An aspartate stands out at this site, a negative charge on a β-strand just two positions from an exposed isoleucine. It belongs to the target, an ATP synthase F1 complex delta/epsilon subunit N-terminal domain-containing protein from Candidatus Levybacteria. The binder was a 121-residue nanobody, numbered here sequentially along its chain. All structures and binding outcomes below were predicted, and none was measured.

Target sequence: MKPKLNSRTISVVIKNKDGVVFEGDAKALTSINEKGIFDVLPLHENFVSVVRDFIRIHKANGTSQDIKIGEGVIKVIQNKVNVYVGFRA

Starting nanobody: QVQLQESGGGLVQAGGSLRLSCAASRSLTSDSIMNWYRQPPGMQRELVATIISGDTAFYADSVKGRFTISRDRARNTVYLQMNSLKPEDTGVYYCNAYDYFPDRYPPDEYWGQGTQVTVSS

In silico complex, binder last:
């Protein structure tokens, strides 16, 4: 019997005024707010913040995707992560 | 463990230039994120510049067009070229690194001790 080698995932949706920029599961998300670099991992506490510059998606396969953004808002509720970007110029 | 050491600070007249260096004691991963922060006298520390994988750079609005962050991975060193310096750029400049590994979180976080930059008018 082999224990499940698991990291939980977060469910990420990133939208701008034109629609969905990214939708998928990830091991973690990285961005920047006024305090600096922050990471959102599974089971992160509920959290609302400004985000800017980039969002890094840490994929289950060990690779990362960096998405360039302007400014936006991230809302984390348990393992659901919603980001709205591009509402400020 | 990684140690970060800043150098290149000093006193410079307004309009002048300085180049800060941040040397890491070991190589960081290709996914590492390196930052420069500054703390002006009597103010909170603020993010100045960020370099991410692929060496894409981001800057605070107050330094755009004047400062350039770059990275020499072979020398484990990040630079901040600061041109057209203003008295408002005065402060202690800190190097900061987040070193990311596949399947390991949170990332390793490192800070340097800081280097003083003073811009006289």
């Amino acid at each position: 019997m082999k224990p499940k080698l698991n990291s939980r995932t977060i469910s990420v949706v990133i939208k701008n005024k034109d629609g969905v920029v990214f939708e998928g599961d990830a091991k973690a998300l990285t961005s920047i707010n006024e305090k600096g670099i922050f990471d959102v991992l599974p089971l992160h506490e509920n959290f609302v913040s400004v985000v800017r510059d980039f969002i890094r998606i840490h994929k289950a396969n060990g690779t990362s995707q960096d998405i360039k953004i302007g400014e936006g808002v991230i809302k984390v509720i348990q393992n659901k992560v919603n980001v709205y970007v591009g509402f400020r110029a | 463990q990684v140690q970060l050491q800043e150098s290149g600070g000093g006193l410079v007249q307004a309009g002048g230039s300085l180049r800060l260096s941040c040397a890491a004691s070991r190589s960081l991963t290709s996914d590492s994120i390196m930052n420069w922060y500054r703390q002006p006298p009597g103010m909170q520390r603020e993010l100045v510049a960020t370099i991410i994988s692929g060496d894409t750079a981001f800057y605070a609005d107050s330094v755009k067009g004047r400062f350039t962050i770059s990275r020499d991975r072979a020398r484990n060193t990040v630079y901040l070229q600061m041109n057209s310096l203003k008295p408002e750029d005065t402060g202690v400049y800190y190097c900061n690194a987040y070193d990311y590994f596949p399947d390991r979180y949170p990332p390793d976080e490192y800070w340097g001790q800081g280097t003083q930059v003073t811009v006289s008018s």

The aspartate is target D39 and the isoleucine is target I37. In the starting complex, the binder's CDR3 lay across both, while CDR1 and CDR2 met target F54, R56 and D66. Each variant was made from, and compared with, the best design so far, called the parent.

## Variant 1: N35→V

Binder N35, in CDR1, only grazed target I37. With valine in its place, the design ranked better and became the parent. V35 made equally little contact, and binder P107 lost its packing against target D39, so the contacts did not explain the gain.

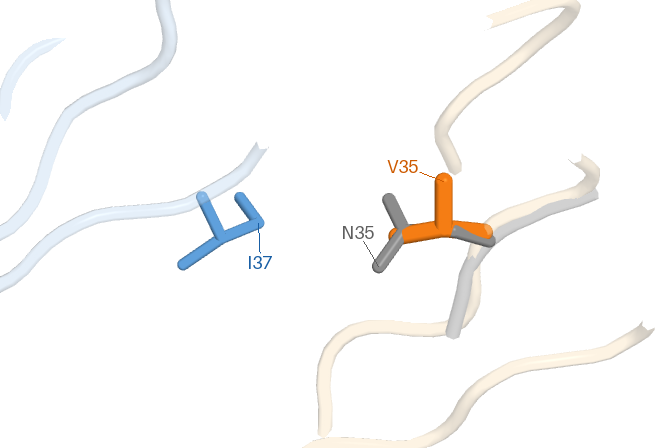
N35→V beside target I37, with the old side chain in gray, the new one in orange and target residues in blue. The close-ups each come from a single predicted structure, whose polar contacts are dashed; a bond that most other predictions lack is treated as absent in the text.

## Variant 2: S53→H and Y98→R

Binder S53, in CDR2, hydrogen-bonded to target R56, and Y98, in CDR3, rested against target I37. Mutating them together made the design more likely to bind, by the model, and both mutations were kept.

R98 still lay against I37 and added a salt bridge to target D39, while H53 only brushed target R56 and D66. In the framework, binder Y37 gained a hydrogen bond to the I37 backbone and L47 settled against target G36. Binder Y105 lost its hydrogen bond to target H58. Arginine plausibly suited a spot with a nonpolar residue beside an acid, but the credit could not be divided between the mutations.

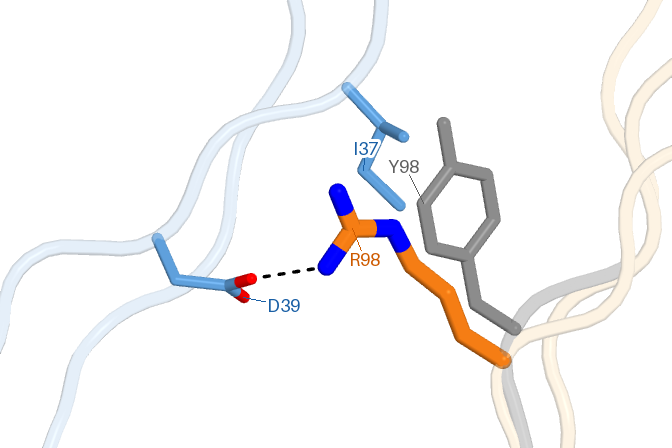
Y98→R with target I37 and D39.

## Variant 3: V35→N

In this parent, binder V35 had no consistent contact with the target. Restoring asparagine gave a variant that ranked better, and it was carried forward. N35 again skimmed target I37, and a salt bridge between binder D61 and target R52 disappeared, neither of which explained the result. Since the opposite swap had also helped, the preference may have depended on the new residues at 53 and 98, or reflected variability in the prediction.

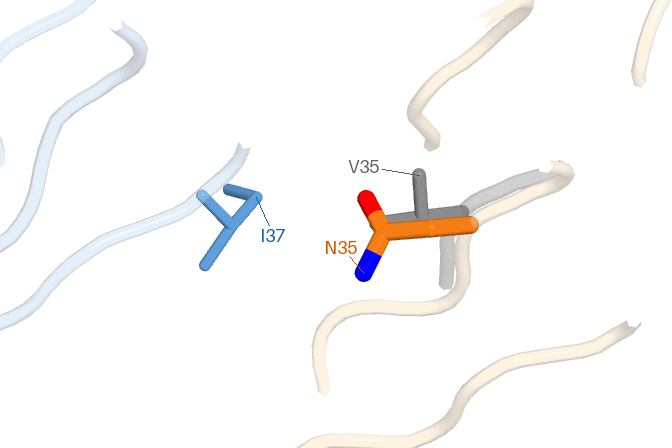
V35→N next to target I37.

## Variant 4: F58→W

Binder F58, in CDR2, lay against target D53 and F54. The tryptophan variant ranked far worse and was dropped. W58 kept that packing and even added a hydrogen bond to D53, so the contacts offered no explanation. The larger ring may have been difficult to accommodate.

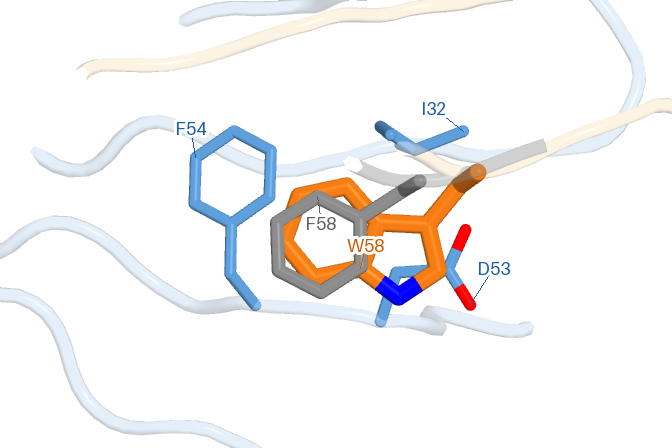
F58→W among target I32, D53 and F54.

## Variant 5: Y100→S

Binder Y100, in CDR3, hydrogen-bonded to target T30 and D39 and laid its ring against D39 and H58. Cutting it back to serine left the ranking about the same, and the parent stayed. S100 gave up those contacts for a faint one with target R56, and binder R98 lost a hydrogen bond to the target I37 backbone. Despite its many contacts, the tyrosine appeared dispensable in this parent, at least when replaced by something small.

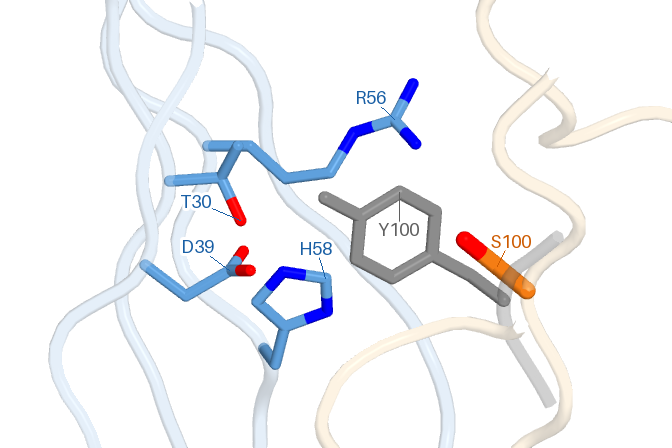
Y100→S with target T30, D39, R56 and H58.

## Variant 6: R98→H and Y100→K

Binder R98 packed against target I37, hydrogen-bonded to its backbone and formed the salt bridge with D39, while Y100 engaged target T30, D39 and H58. By the model, the double mutant was less likely to bind, and neither mutation was kept.

H98 retained only the I37 packing. K100 reached instead to target S64 and the backbone of G62, and binder P102 lost its contact with G62. Losing the salt bridge was a plausible cause, since histidine is shorter and mostly neutral, but the lysine could also have contributed.

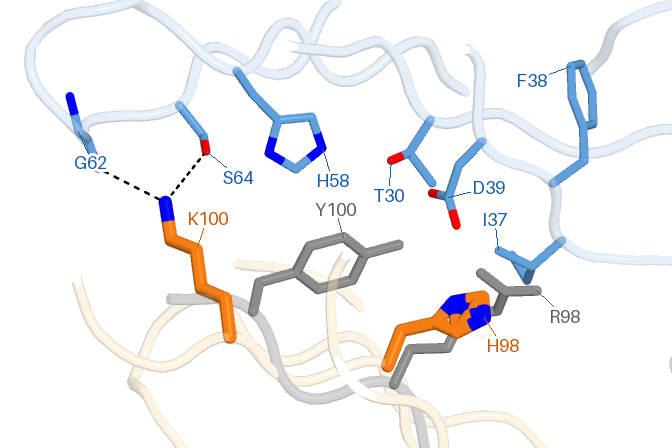
R98→H and Y100→K near target T30, I37, D39, H58, G62 and S64.

## Variant 7: I33→L

Binder I33, in CDR1, sat against target F54 and R56. Leucine made no appreciable difference to the ranking and was not adopted. L33 held on to F54 and traded R56 for target I37, which binder L47 now also touched. A nonpolar side chain of the same size apparently served equally well.

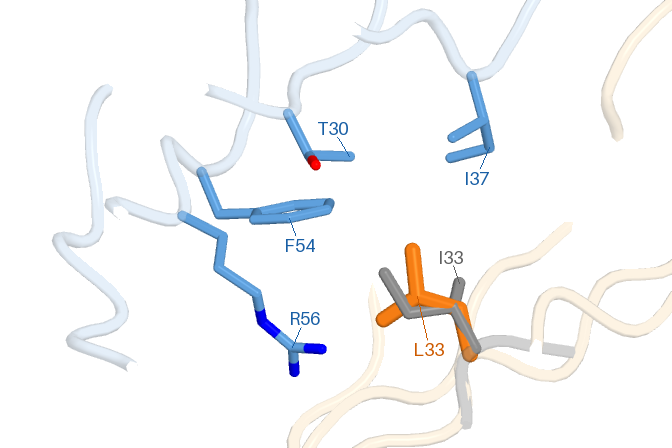
I33→L among target T30, I37, F54 and R56.

## Variant 8: I33→E

This mutation put a negative charge where binder I33 had packed against target F54 and R56. The design became far less likely to bind, by the model, and was set aside. E33 formed a salt bridge with R56, but the F54 packing was gone and the nanobody took a different pose. The ion pair probably could not make up for placing a carboxylate on a largely nonpolar patch.

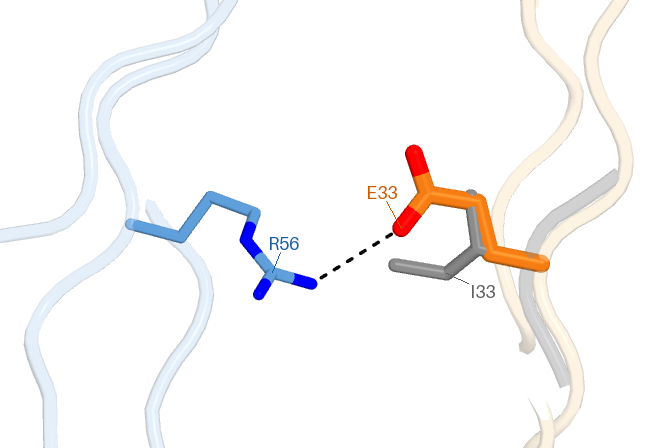
I33→E with target R56, the old binder laid onto the new pose.

## Variant 9: N35→S

Binder N35 was in marginal contact with target I37. The serine variant ranked about level with the parent, which was retained. S35 touched I37 just as lightly, suggesting that either small polar residue could fill this position.

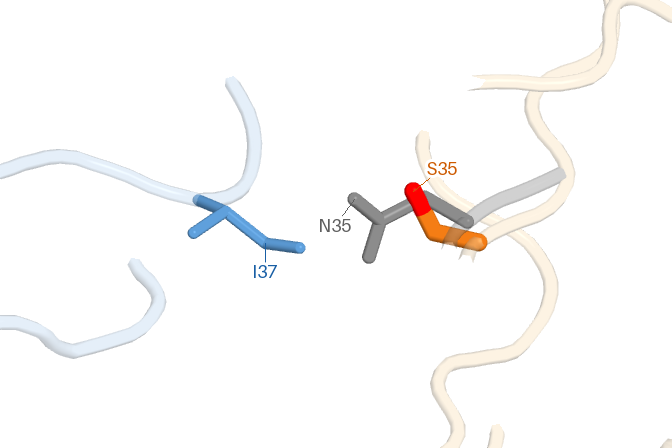
N35→S beside target I37.

## Variant 10: R98→F

Binder R98, which linked target I37 and D39, was this time mutated alone. Phenylalanine ranked far worse, so arginine stayed. F98 still packed against I37 but could form neither the salt bridge nor the backbone hydrogen bond. The framework contacts that had arrived in variant 2, binder Y37 to the I37 backbone and L47 to target G36, vanished too. Tyrosine, histidine and phenylalanine had all covered I37, so arginine's advantage most likely lay in its charged, hydrogen-bonding tip.

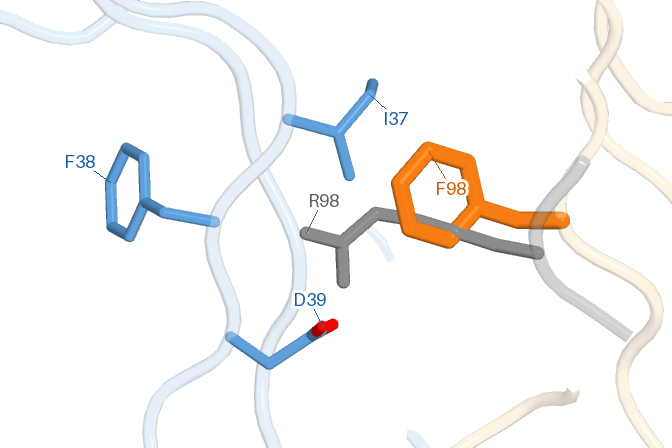
R98→F with target I37, F38 and D39.

## Variant 11: P102→E

Binder P102, in CDR3, rested on target G62. With glutamate there, the design ranked worse and was discarded. E102 scarcely reached G62. Proline's compact ring may have fitted better against a residue with no side chain, and its rigidity may have helped hold this stretch of the loop.

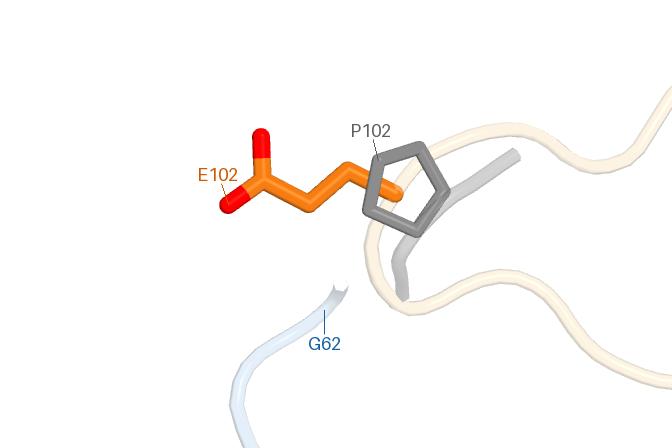
P102→E next to target G62.

## Variant 12: P106→G

Further along CDR3, binder P106 leaned against target L41. The glycine variant was more likely to bind, by the model, and took over as the parent.

G106 itself hardly touched L41, but its neighbors rearranged. Binder Y105 left target A28 and H58, packed against P42 and hydrogen-bonded to the backbone of R8. The backbone of binder R104 gained a hydrogen bond to target K27, while R98 lost its bond to the I37 backbone. Removing proline's constraint probably let this end of the loop settle into a better position.

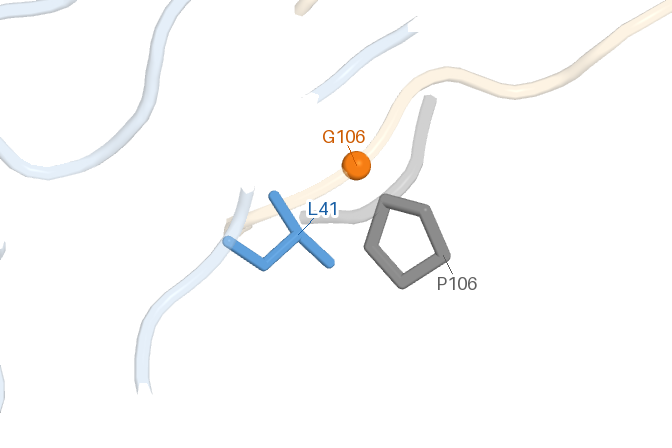
P106→G beside target L41.

## Variant 13: H53→D and F101→N

By now binder H53 both packed against and hydrogen-bonded to target D66, and the backbone of binder F101, in CDR3, bonded to target K27. The double mutant ranked far worse, and the parent was unchanged.

Binder D53 only brushed target R56 and D66, and N101 made no lasting contact. CDR3 loosened as well: Y100 lost its packing against target D39, P102 came off G62, and R104 lost its bond to K27. Repulsion between the new aspartate and D66 was one possible cause and a disturbed CDR3 another, and this variant could not separate them.

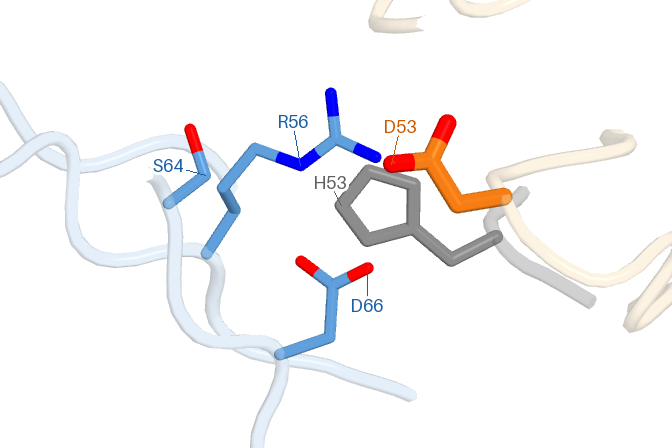
H53→D with target R56, S64 and D66.

## Variant 14: F101→Y

Binder F101 contacted target K27 through its backbone. Adding a hydroxyl to the ring left the design about as likely to bind, by the model, and phenylalanine was retained. Y101 kept only a slight contact with K27. The side chain seemed to lie outside the interface, where a hydroxyl would have little to gain.

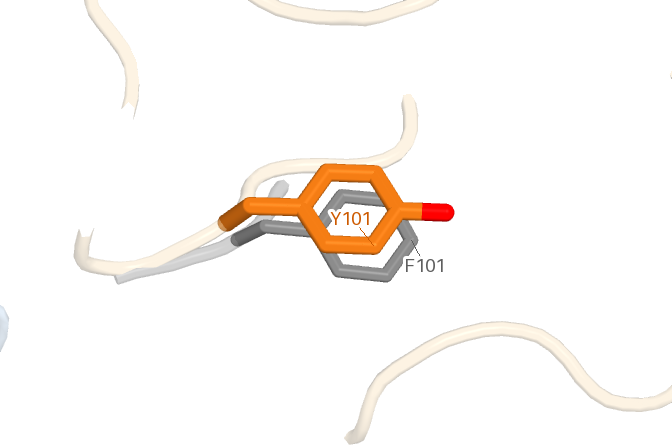
F101→Y, with no target residue close enough to be drawn.

## Variant 15: T50→S

Binder T50, in CDR2, made glancing contact with target I32, I37 and F54. Serine ranked much the same and was not carried forward. S50 still skimmed I32 and I37 but no longer reached F54, so threonine's methyl group probably contributed little.

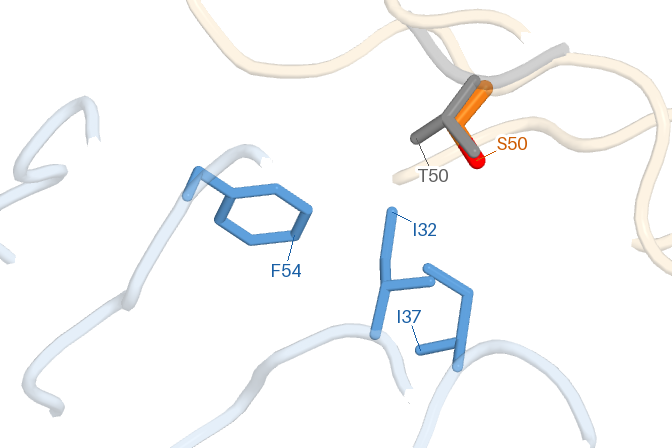
T50→S among target I32, I37 and F54.

## Variant 16: D31→N

Binder D31, in CDR1, hydrogen-bonded through its backbone to target R56. Neutralizing the side chain had no real effect on the ranking, and the parent stood. N31 made the same bond, as expected of a main-chain contact, and the charge appeared unimportant even beside an arginine.

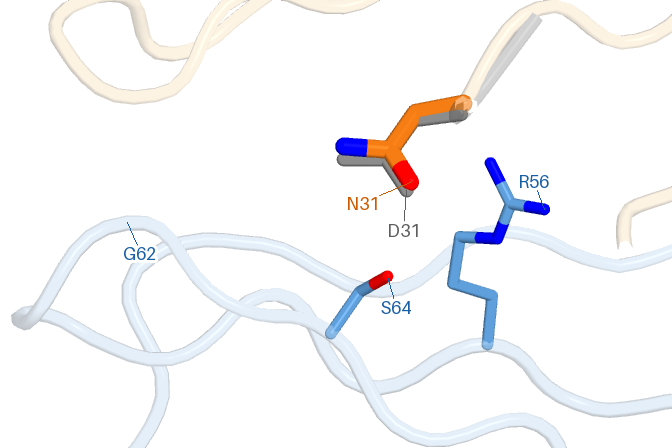
D31→N near target R56, G62 and S64.

## Variant 17: Y100→Q

Binder Y100 still hydrogen-bonded to target T30 and D39 and packed against D39 and H58. By the model, the glutamine variant was far less likely to bind, and it was rejected. It had no reliable pose from which to read contacts. Loss of the tyrosine was an incomplete explanation, because serine had been tolerated. A longer, flexible polar side chain may have fitted badly, or Y100 may have mattered more once P106→G had rearranged the loop.

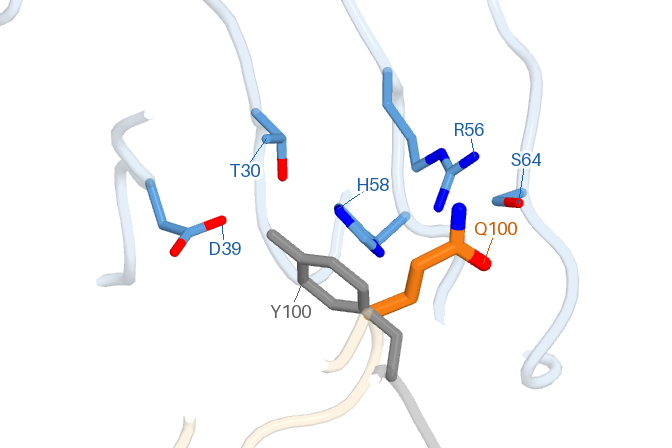
Y100→Q with target T30, D39, R56, H58 and S64, the variant laid onto the earlier design's pose.

## Variant 18: I33→A

Binder I33, still against target F54 and R56, was trimmed to alanine. This ranked worse, so isoleucine remained. A33 made only a slight contact with target I37, and binder I52 lost its packing against target D66. Taken with the leucine and glutamate results, this suggested that the position needed bulk as well as nonpolar character.

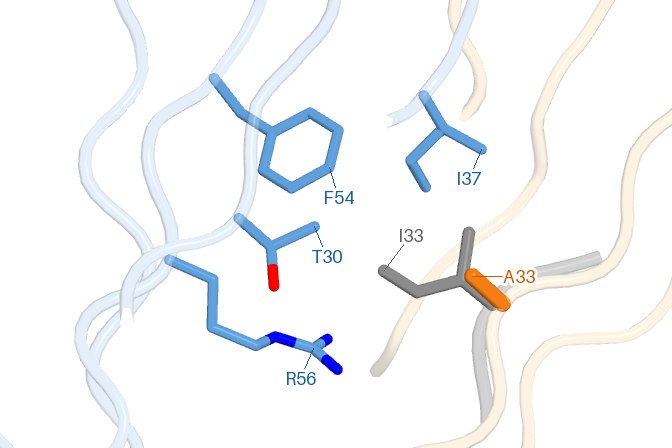
I33→A among target T30, I37, F54 and R56.

## Variant 19: G106→N

Binder G106 had little contact with target L41. The ranking was essentially unchanged with asparagine, and glycine was kept. N106 touched L41 no more firmly, though binder R98 regained its hydrogen bond to the target I37 backbone. The earlier gain therefore probably came from removing proline, with no special need for glycine.

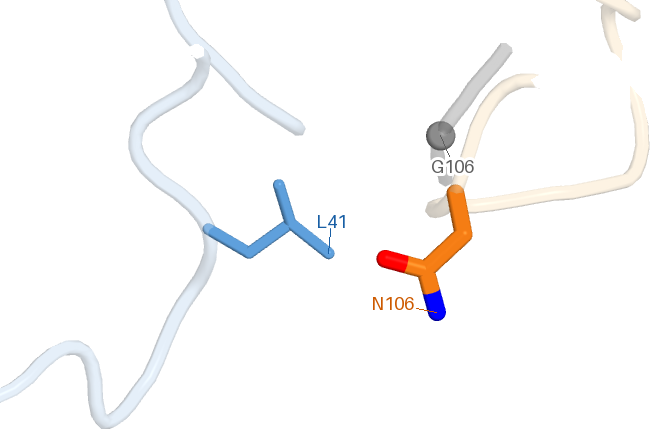
G106→N beside target L41.

## What the predictions favor

The best design was variant 12, which carried S53→H, Y98→R and P106→G, with position 35 back at its original asparagine. It ranked far better than the starting nanobody, and its interface was predicted with confidence.

Final nanobody: QVQLQESGGGLVQAGGSLRLSCAASRSLTSDSIMNWYRQPPGMQRELVATIIHGDTAFYADSVKGRFTISRDRARNTVYLQMNSLKPEDTGVYYCNARDYFPDRYGPDEYWGQGTQVTVSS

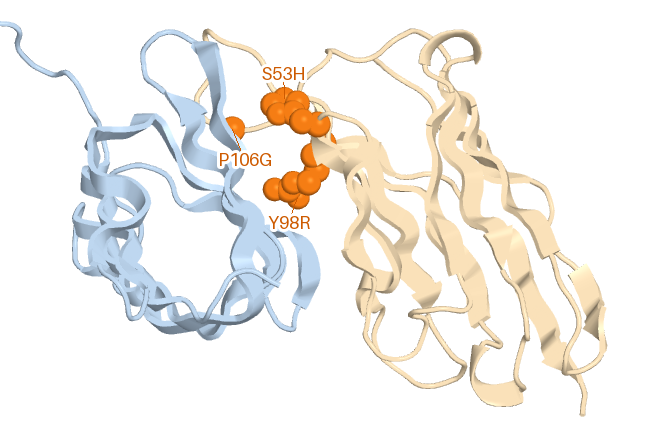
The whole final complex, with the target in pale blue, the binder in pale orange and the side chains that differ from the start as orange spheres.

Against this target, the predictions favor an arginine at binder position 98, lying along target I37 and pairing with D39, supported by framework Y37 and L47 around target G36 and I37. At target F54 they favor nonpolar packing of the right size: isoleucine or leucine at binder position 33 and phenylalanine at 58, with I52 alongside. Histidine at binder 53 complemented target D66, although its contribution was never isolated.

In CDR3, the predictions favor proline at 102, against target G62, and glycine or asparagine at 106. With glycine there, Y105 reached target R8, L41 and P42, and the loop's backbone engaged target K27. Tyrosine is the safest choice at binder 100, facing target T30, D39 and H58, though serine was tolerated in an earlier parent. Binder positions 31, 35, 50 and 101 accepted conservative mutations.

The substitutions to avoid, by the model, are an uncharged ring at binder 98, glutamate or alanine at 33, tryptophan at 58, glutamine at 100 and glutamate at 102. Aspartate at 53, asparagine at 101 and lysine at 100 remain suspect, having fared poorly only in double mutants. A new hydrogen bond or salt bridge did not by itself improve predicted binding, as W58 and E33 showed.